# Reshaping a nanobody against glutamate racemase

A glutamine sits among methionines on a helix of glutamate racemase from Clostridia, offering a hydrogen-bonding group on an otherwise greasy patch. A nanobody (VHH) is modelled against this patch. The structures here are computer-generated, and every effect on binding is predicted from them rather than measured.

Target sequence: MKIGIYDSGIGGLSVLHRALKKMPEAEFIYYADTKHVPYGEKTREQIKGYVEEVLNFLIAKEVDAIVIACNTATSVATKEFRGEFAVPIVGMEPAVKRALKLYQDMQKRILVTATPVTIAGEKLHSLLEKVDTEHEVDLAPLPKLVRFAEAGRFQDPEVDEYLKNSLQSYTLNQYAAVVLGCTHFNYFKQSFRKIFPGEIHFVDGNEGTLRQLKRVLPEQTTPGEPSKVTYYFSGKPVDDEGMKKIQACMMQLDKVYEIK

Starting nanobody: QVQLVESGGALVQPGGSLRLSCAASGFSLSIGLVRWYRQAPGKEREWVAGMTPDGSSISYEDSVKGRFTISRDDARNTVYLQMNSLKPEDTAVYYCNVLGYVDYWGQGTQVTVSS

Predicted complex (target, then binder):
Amino acid sequence: MKIGIYDSGIGGLSVLHRALKKMPEAEFIYYADTKHVPYGEKTREQIKGYVEEVLNFLIAKEVDAIVIACNTATSVATKEFRGEFAVPIVGMEPAVKRALKLYQDMQKRILVTATPVTIAGEKLHSLLEKVDTEHEVDLAPLPKLVRFAEAGRFQDPEVDEYLKNSLQSYTLNQYAAVVLGCTHFNYFKQSFRKIFPGEIHFVDGNEGTLRQLKRVLPEQTTPGEPSKVTYYFSGKPVDDEGMKKIQACMMQLDKVYEIK
Amino acid sequence: QVQLVESGGALVQPGGSLRLSCAASGFSLSIGLVRWYRQAPGKEREWVAGMTPDGSSISYEDSVKGRFTISRDDARNTVYLQMNSLKPEDTAVYYCNVLGYVDYWGQGTQVTVSS
């Protein structure tokens, strides 16, 4: 079983990190479109073109399925668009519905953090119209977290300052949970915890996405081989710098995995 | 072709010590991020320790800090986990992982801590 995991950058490593725990027999190809990251600063038309290029690359590698591990790219790559390709393609599952279900009885609000493209997208707003009937959700664009993550700056005081300034107009004690609406935001759970006045919970789309992936995969794989991951940055096998970046990211994800 | 093989797992008494080894073949350990994971019965695999190739960053899961030490011998292409002051809750299968240009996993070695 060979699975392509695609993100604009290193944010999708959070999905891969979870997938390696849940699917230890699968082979993965991880693709980061580092040439065009951050997607949150691109037009929807540009993103659609990038997605098409990457999906074709992964299909040429003979993957059995593809995960678009980028919330921004998922918001652009509709089901109709994904249906044009020869393999199952799963996007990021939205986490806000789960967050509402988990925390609705706490009489507190949910803060959805995401990129500007995701927040402006019809997919998120259509979902909120269906599930946020009590209007408990606030939206916060945090595009600079993508740039911090891509620079490997996970525990930098400037990240803490950015979050404080970006969220200063929000009444932080009203929130039960933060939805990590971009895969890049999973690196920053420690920084989020510093700025909220009480214990804050985190919800992402990773489990839901992997459940959907398992649902669309052929059930029959031959177990027995340890998992293997091959890494590409914008169509090329990772070089020494790319390898070091992935190592730093995976080490950070190991540390923050336990923060719920 | 490529292999990671853990060894050194055993039955030990609480308070005892073990040293696990992970021998790499078919690739060079020297460029790899080395990690140890463990999986107790009925639980998910959990991270234990990690070490960057140049040794500049070493980190441990909180429950093993001060008791476990990760190390590497690049000349022997081997990773080690020295485990001291072992507790019954350390009972698990221990897995070696090396992330270089490719991410490889070992088959695991059983550690049992009981009287």

Numbering runs sequentially along each chain, with no antibody scheme, so residues numbered above 115 always belong to the target.

That glutamine is Gln247. The starting binder packs against it with Leu33 and Pro53, and hydrogen-bonds to it at Ile31 and Leu99. Binder Arg35 forms a salt bridge with target Asp254, while CDR3 reaches toward Asp240 and the strand carrying Val229. Each design makes replacements in the reference, the best binder up to that point.

## S57E+D103S

Should we expect S57E+D103S to boost binding? No, a decline is predicted, so the starting design remains the reference.

In CDR3, Asp103 packs on target Val229 and pairs with its backbone. Ser103 bonds to the backbone of Ser227 instead, and binder Tyr101 stops packing on Asp239 and Asp240. In CDR2, Glu57 only grazes Met251, as serine does. The loosened CDR3 packing may be the cost, though either replacement could contribute.

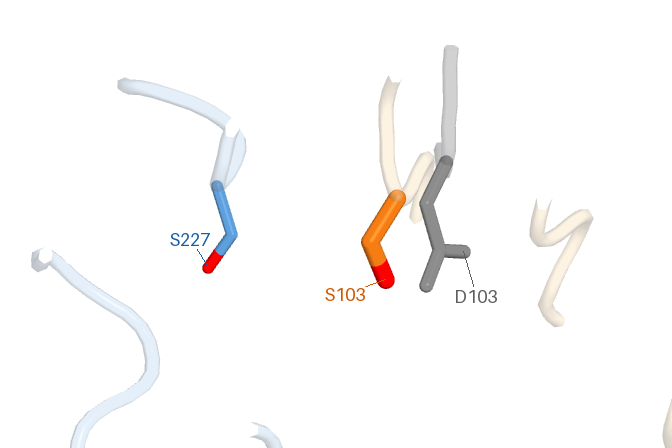
D103S near target Ser227, with the old binder laid onto the new pose, the old side chain gray, the new one orange and target residues blue. Throughout, dashed lines are the polar contacts of just the one model drawn; a bond that most other predictions lack is treated as absent in the text.

## I31R+L99F+Y101R

Is I31R+L99F+Y101R a tighter or a looser binder than the reference? Tighter, by prediction, and it becomes the new reference.

In CDR1, Arg31 trades isoleucine's packing on target Met243 for a salt bridge with Asp240. In CDR3, Arg101 turns tyrosine's hydrogen bond with Asp240 into another salt bridge, still packs on Met243, and bonds to the backbones of Val229 and Val238. Phe99 keeps leucine's contacts with Ile246 and Met250 and also packs on Gln247 and target Leu20. Positive charges beside an aspartate and a larger ring on a hydrophobic patch both make chemical sense, but their shares cannot be separated.

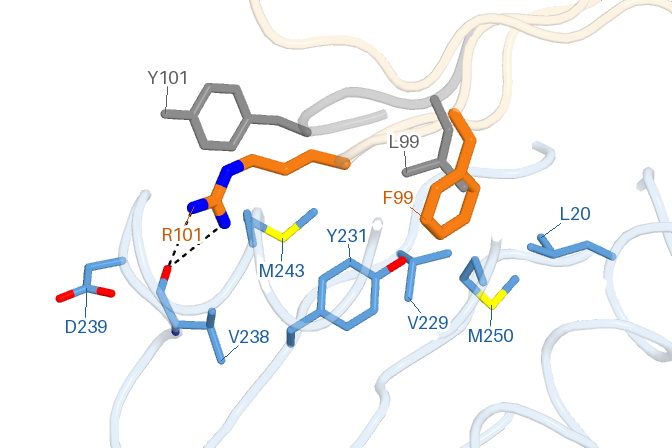
Y101R and L99F near target Leu20, Val229, Val238, Met243 and Met250, with the old binder laid onto the new pose.

## R35W+R101Y

Should R35W+R101Y be avoided? Yes, predicted binding drops sharply.

The model cannot place this design reliably, so its contacts are unknown. Tryptophan in CDR1 cannot reproduce Arg35's salt bridge to target Asp254, nor can tyrosine reproduce Arg101's to Asp240. Since the starting binder docks with Tyr101, suspicion leans toward R35W, without proof.

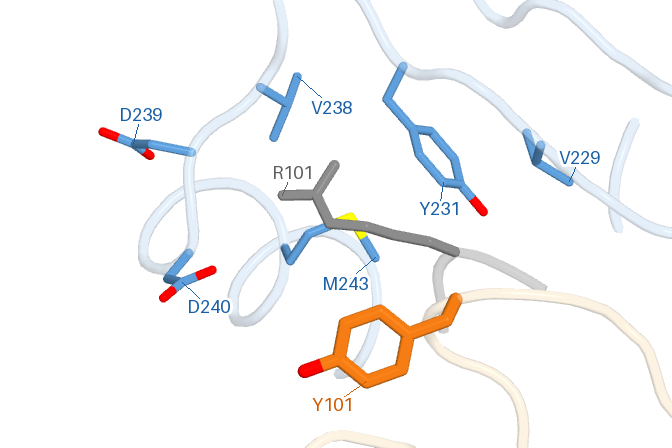
R101Y near target Val229, Val238, Asp240 and Met243, with the variant laid onto the earlier design's pose.

## I58L+S59Q

For binding, do we keep or toss I58L+S59Q? Toss it, since modelled binding worsens.

In CDR2, Leu58 gives up isoleucine's faint contact with target Met251, while Gln59 packs on Met251 and Lys255, which serine only brushes. Meanwhile binder Phe99 leaves target Leu20, and CDR3 loses hydrogen bonds to Tyr231 and Val229. The local gain may not repay those distant losses.

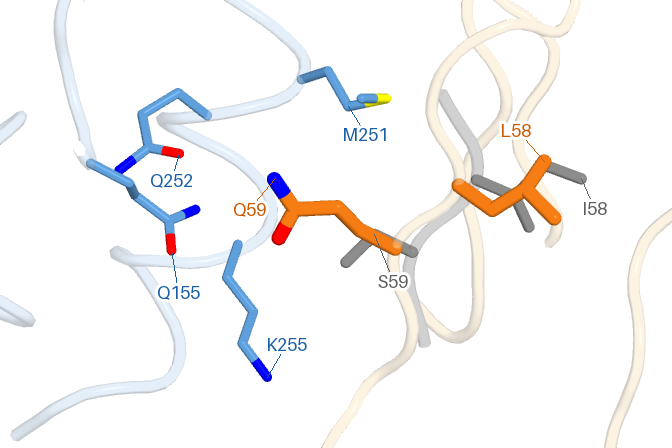
S59Q and I58L near target Met251, Gln252 and Lys255.

## L33A+T52Q+D103L

Is L33A+T52Q+D103L likely to strengthen binding? No, expect a steep decline.

Shortening CDR1's Leu33 to alanine keeps the contact with target Gln247 but loses Met251. In CDR2, Gln52 extends threonine's reach from Met251 to Gln247 and Ala248. Leu103 packs on target Leu20 and Ser227 but lacks aspartate's backbone bond to Ser227, and CDR3's bonds to Tyr231 and Val229 also go. Thinner hydrophobic cover over Met251 is one plausible cause among several.

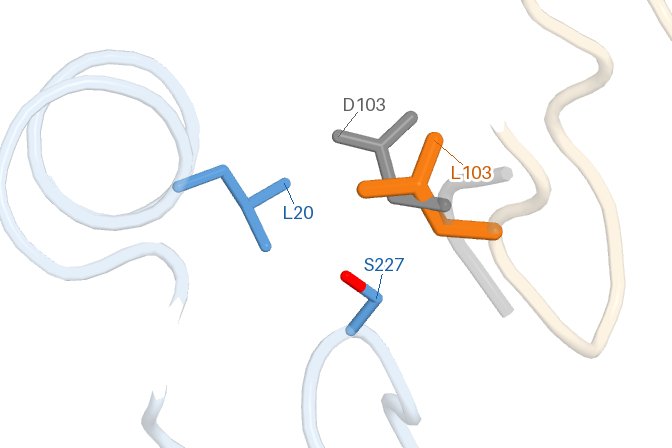
D103L beside target Leu20 and Ser227.

## T52I+F99S

Relative to the reference, does T52I+F99S bind more tightly or more loosely? More loosely, the model predicts.

Ile52 packs on target Met251 just as threonine does. Ser99 preserves the backbone hydrogen bond to Gln247 but surrenders all the ring's packing on target Leu20, Ile246, Gln247 and Met250. A small polar side chain probably leaves this hydrophobic patch underfilled.

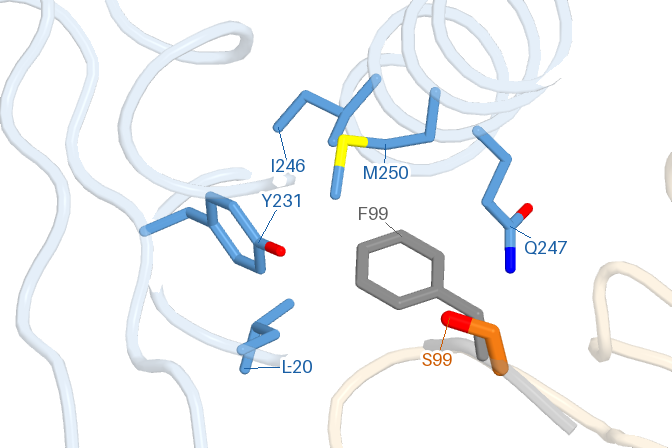
F99S near target Leu20, Ile246, Gln247 and Met250.

## T52I+S57F

Is T52I+S57F a pair to avoid? Yes, computed binding falls a long way.

Ile52 again touches target Met251, and Phe57 turns serine's glancing contact with it into packing. CDR3 loses Gly100's bond to Tyr231 and Asp103's contact with target Leu20. These modest changes do not explain so large a fall, although two bulkier residues might crowd the same methionine.

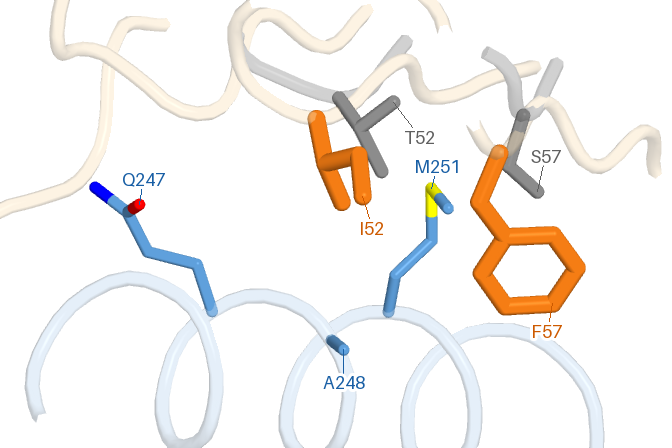
T52I and S57F beside target Gln247, Ala248 and Met251.

## S57N+F99M+G100R

Is S57N+F99M+G100R one to keep or to toss? Toss it, as predicted binding is far weaker.

Asn57 packs on target Met251. Flexible Met99 retains Ile246, Gln247 and Met250, exchanging target Leu20 for Tyr231 and Met243. Arg100 loses glycine's backbone bond to Tyr231 and only skims the surface, while the neighboring CDR3 backbone lets go of Val229 and Ser227. A long charged side chain with no acidic partner may be unsettling the loop.

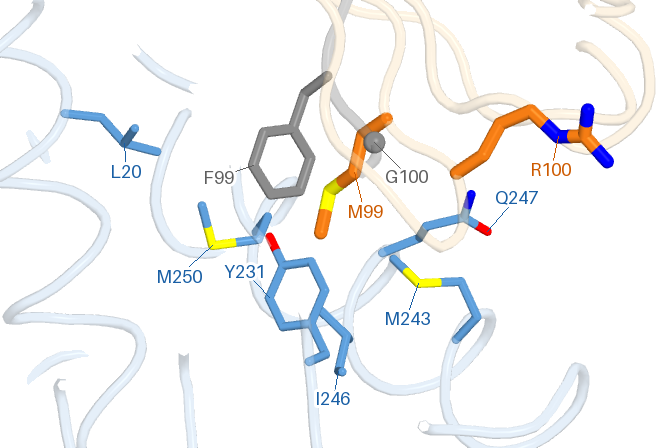
F99M and G100R near target Tyr231, Met243, Ile246, Gln247 and Met250.

## R31N+R35I

Should we expect a boost from R31N+R35I? No, the prediction is a severe decline.

Both replacements remove positive charges from CDR1, where Arg31 pairs with target Asp240 and Arg35 with Asp254. No dependable pose emerges. The starting binder docks without Arg31, and both designs lacking Arg35 fail to dock convincingly, which suggests that the Asp254 bridge is an anchor. Neither design tests it alone.

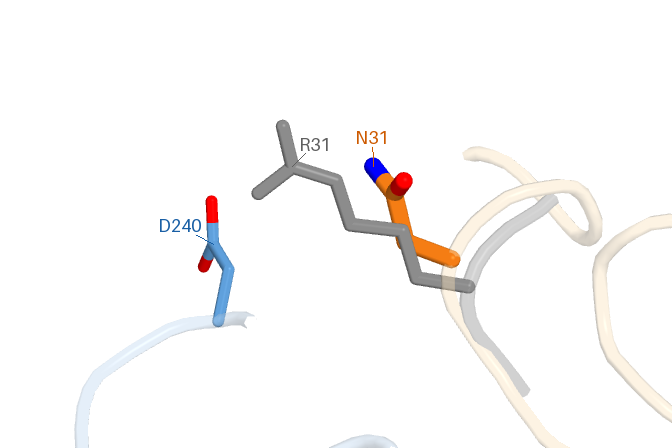
R31N beside target Asp240.

## T52L+V102Q

Does T52L+V102Q bind more tightly or more loosely than the reference? More tightly in the model, and it takes over as the reference.

Where Thr52 packs only on target Met251, Leu52 spans Gln247, Ala248 and Met251. In CDR3, Gln102 has less contact with Lys228 than valine does. Binder Phe99 swaps target Leu20 for Met243, and the bonds to Tyr231 and Val229 disappear, so those are evidently dispensable.

Leucine may succeed by reaching farther than isoleucine while being less polar than glutamine, which touches the same residues. Each comes with other replacements, however, so this remains an inference.

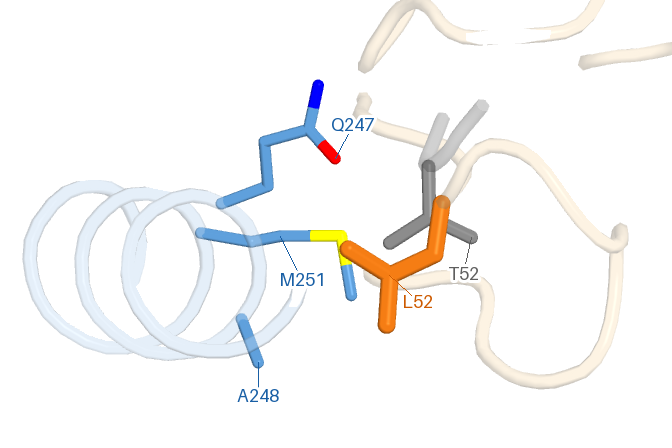
T52L beside target Gln247, Ala248 and Met251.

## P53G+S56N+S57E

Should we steer clear of P53G+S56N+S57E? Yes, binding is expected to drop.

Gly53 loses proline's packing on target Gln247 and probably makes CDR2 more flexible. Position 56 has no lasting target contact as either serine or asparagine, and Glu57 merely brushes Ala248 and Met251. Framework Glu61 also comes close to target Glu258, where the like charges may repel.

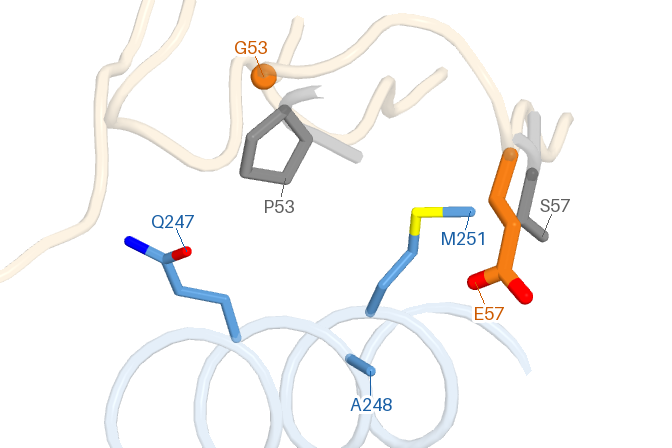
S57E and P53G near target Gln247, Ala248 and Met251.

## S59Y+G100R

Do we keep or toss S59Y+G100R? Toss it, because modelled binding worsens greatly.

Tyr59 adds target Lys255 to serine's contact with Met251. Arg100 makes a backbone hydrogen bond to Gln247, which glycine only grazes. These apparent gains do not explain the result. Still, both designs with Arg100 fare very poorly, and both enlargements of Ser59 accompany predicted losses.

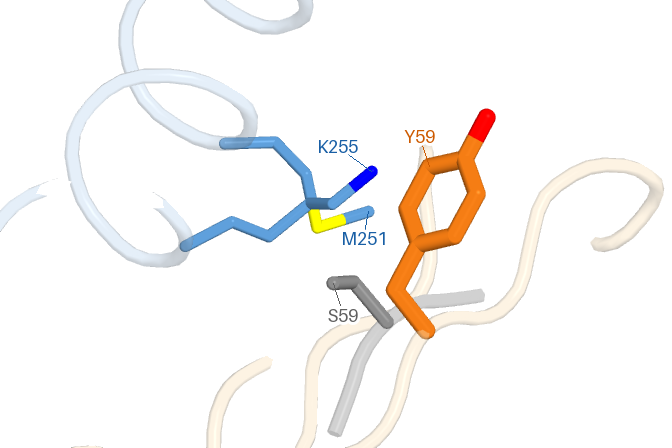
S59Y beside target Met251 and Lys255.

## F99D+R101K

Will F99D+R101K boost binding? No, a large decline is predicted.

The model finds no trustworthy arrangement for this design. Asp99 would put a negative charge where phenylalanine covers target Met243, Ile246 and Met250, likely a greater penalty than serine incurs. Lys101 stays positive but lacks arginine's branched head, which may be needed to engage Asp240 and the Val238 backbone together.

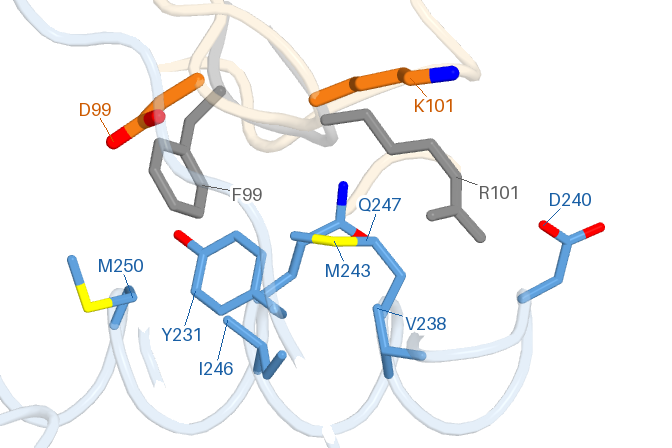
F99D and R101K near target Val238, Asp240, Met243, Ile246 and Met250, with the variant laid onto the earlier design's pose.

## S56D+G100I

Compared with the reference, is S56D+G100I tighter or looser? It is predicted to be tighter and becomes the reference.

Asp56, like serine, makes no sustained contact with the target. Ile100 turns glycine's light touch on Gln247 into a backbone hydrogen bond. Binder Arg101 gains a bond to Tyr231 and Leu33 packs on Met250, while Pro53 eases away from Gln247.

Arg100 makes the same Gln247 bond in a design that fares badly, so the bond alone is insufficient. Uncharged, branched isoleucine may hold CDR3 in a useful shape, though an indirect contribution from Asp56 is possible.

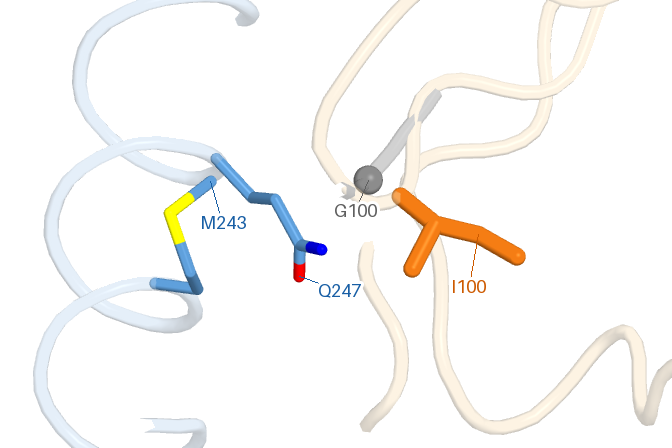
G100I beside target Met243 and Gln247.

## M51G+P53V+I58L

Should M51G+P53V+I58L be avoided? Yes, predicted binding drops steeply.

Gly51 and Leu58 only skim target Met251, like the residues they replace, and Val53 loses proline's faint contact with Gln247. Yet the whole pose shifts, taking binder Leu33 off Gln247 and Ser59 off Met251. These positions probably support CDR2's shape, which would let them matter despite so little direct contact.

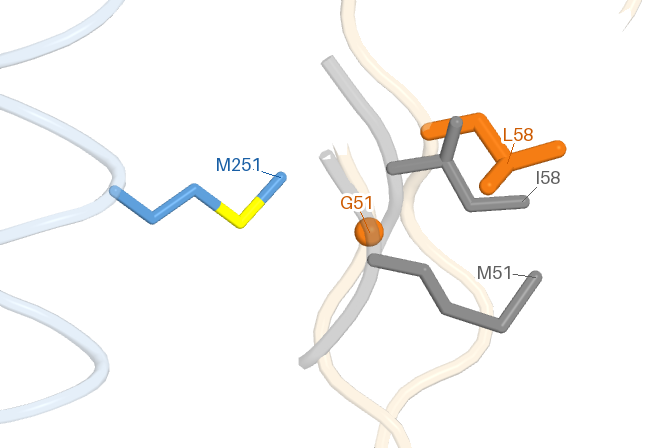
I58L and M51G near target Met251.

## What this target wants

The best design carries I31R+T52L+S56D+L99F+G100I+Y101R+V102Q. Its predicted binding is far better than the starting binder's, and its interface is modelled with confidence.

Final nanobody: QVQLVESGGALVQPGGSLRLSCAASGFSLSRGLVRWYRQAPGKEREWVAGMLPDGDSISYEDSVKGRFTISRDDARNTVYLQMNSLKPEDTAVYYCNVFIRQDYWGQGTQVTVSS

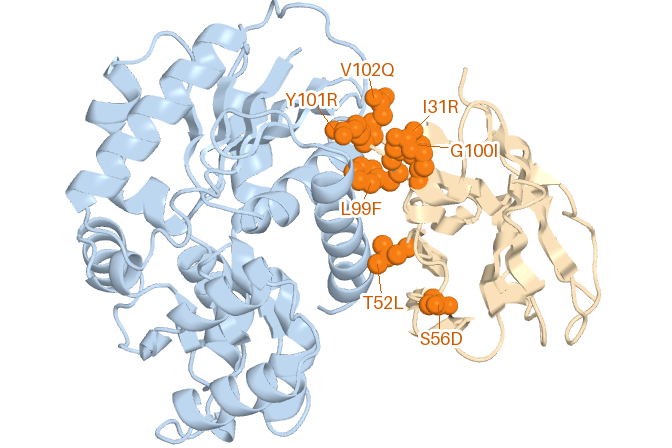
The final complex, with the target pale blue, the binder pale orange and side chains that differ from the start shown as orange spheres.

The predictions favor hydrophobic cover along the target helix, with positive charges at either end. Binder Phe99 covers Ile246 and Met250, while Leu33 and Leu52 share Gln247 and Met251. Target Gln247 also hydrogen-bonds to the binder backbone at 31, 99 and 100, with isoleucine preferred at 100. Arg31 and Arg101 meet target Asp240 at one end. At the other, Arg35 meets Asp254, and framework Trp47 packs on Asp254 and Lys255.

The predictions argue against removing Arg35, putting a small polar or acidic residue at 99, shrinking Leu33 or placing arginine at 100. They also favor retaining serine at 57 and 59 and leaving Met51, Pro53 and Ile58 intact. Because every design combines replacements, these preferences for individual positions are inferences.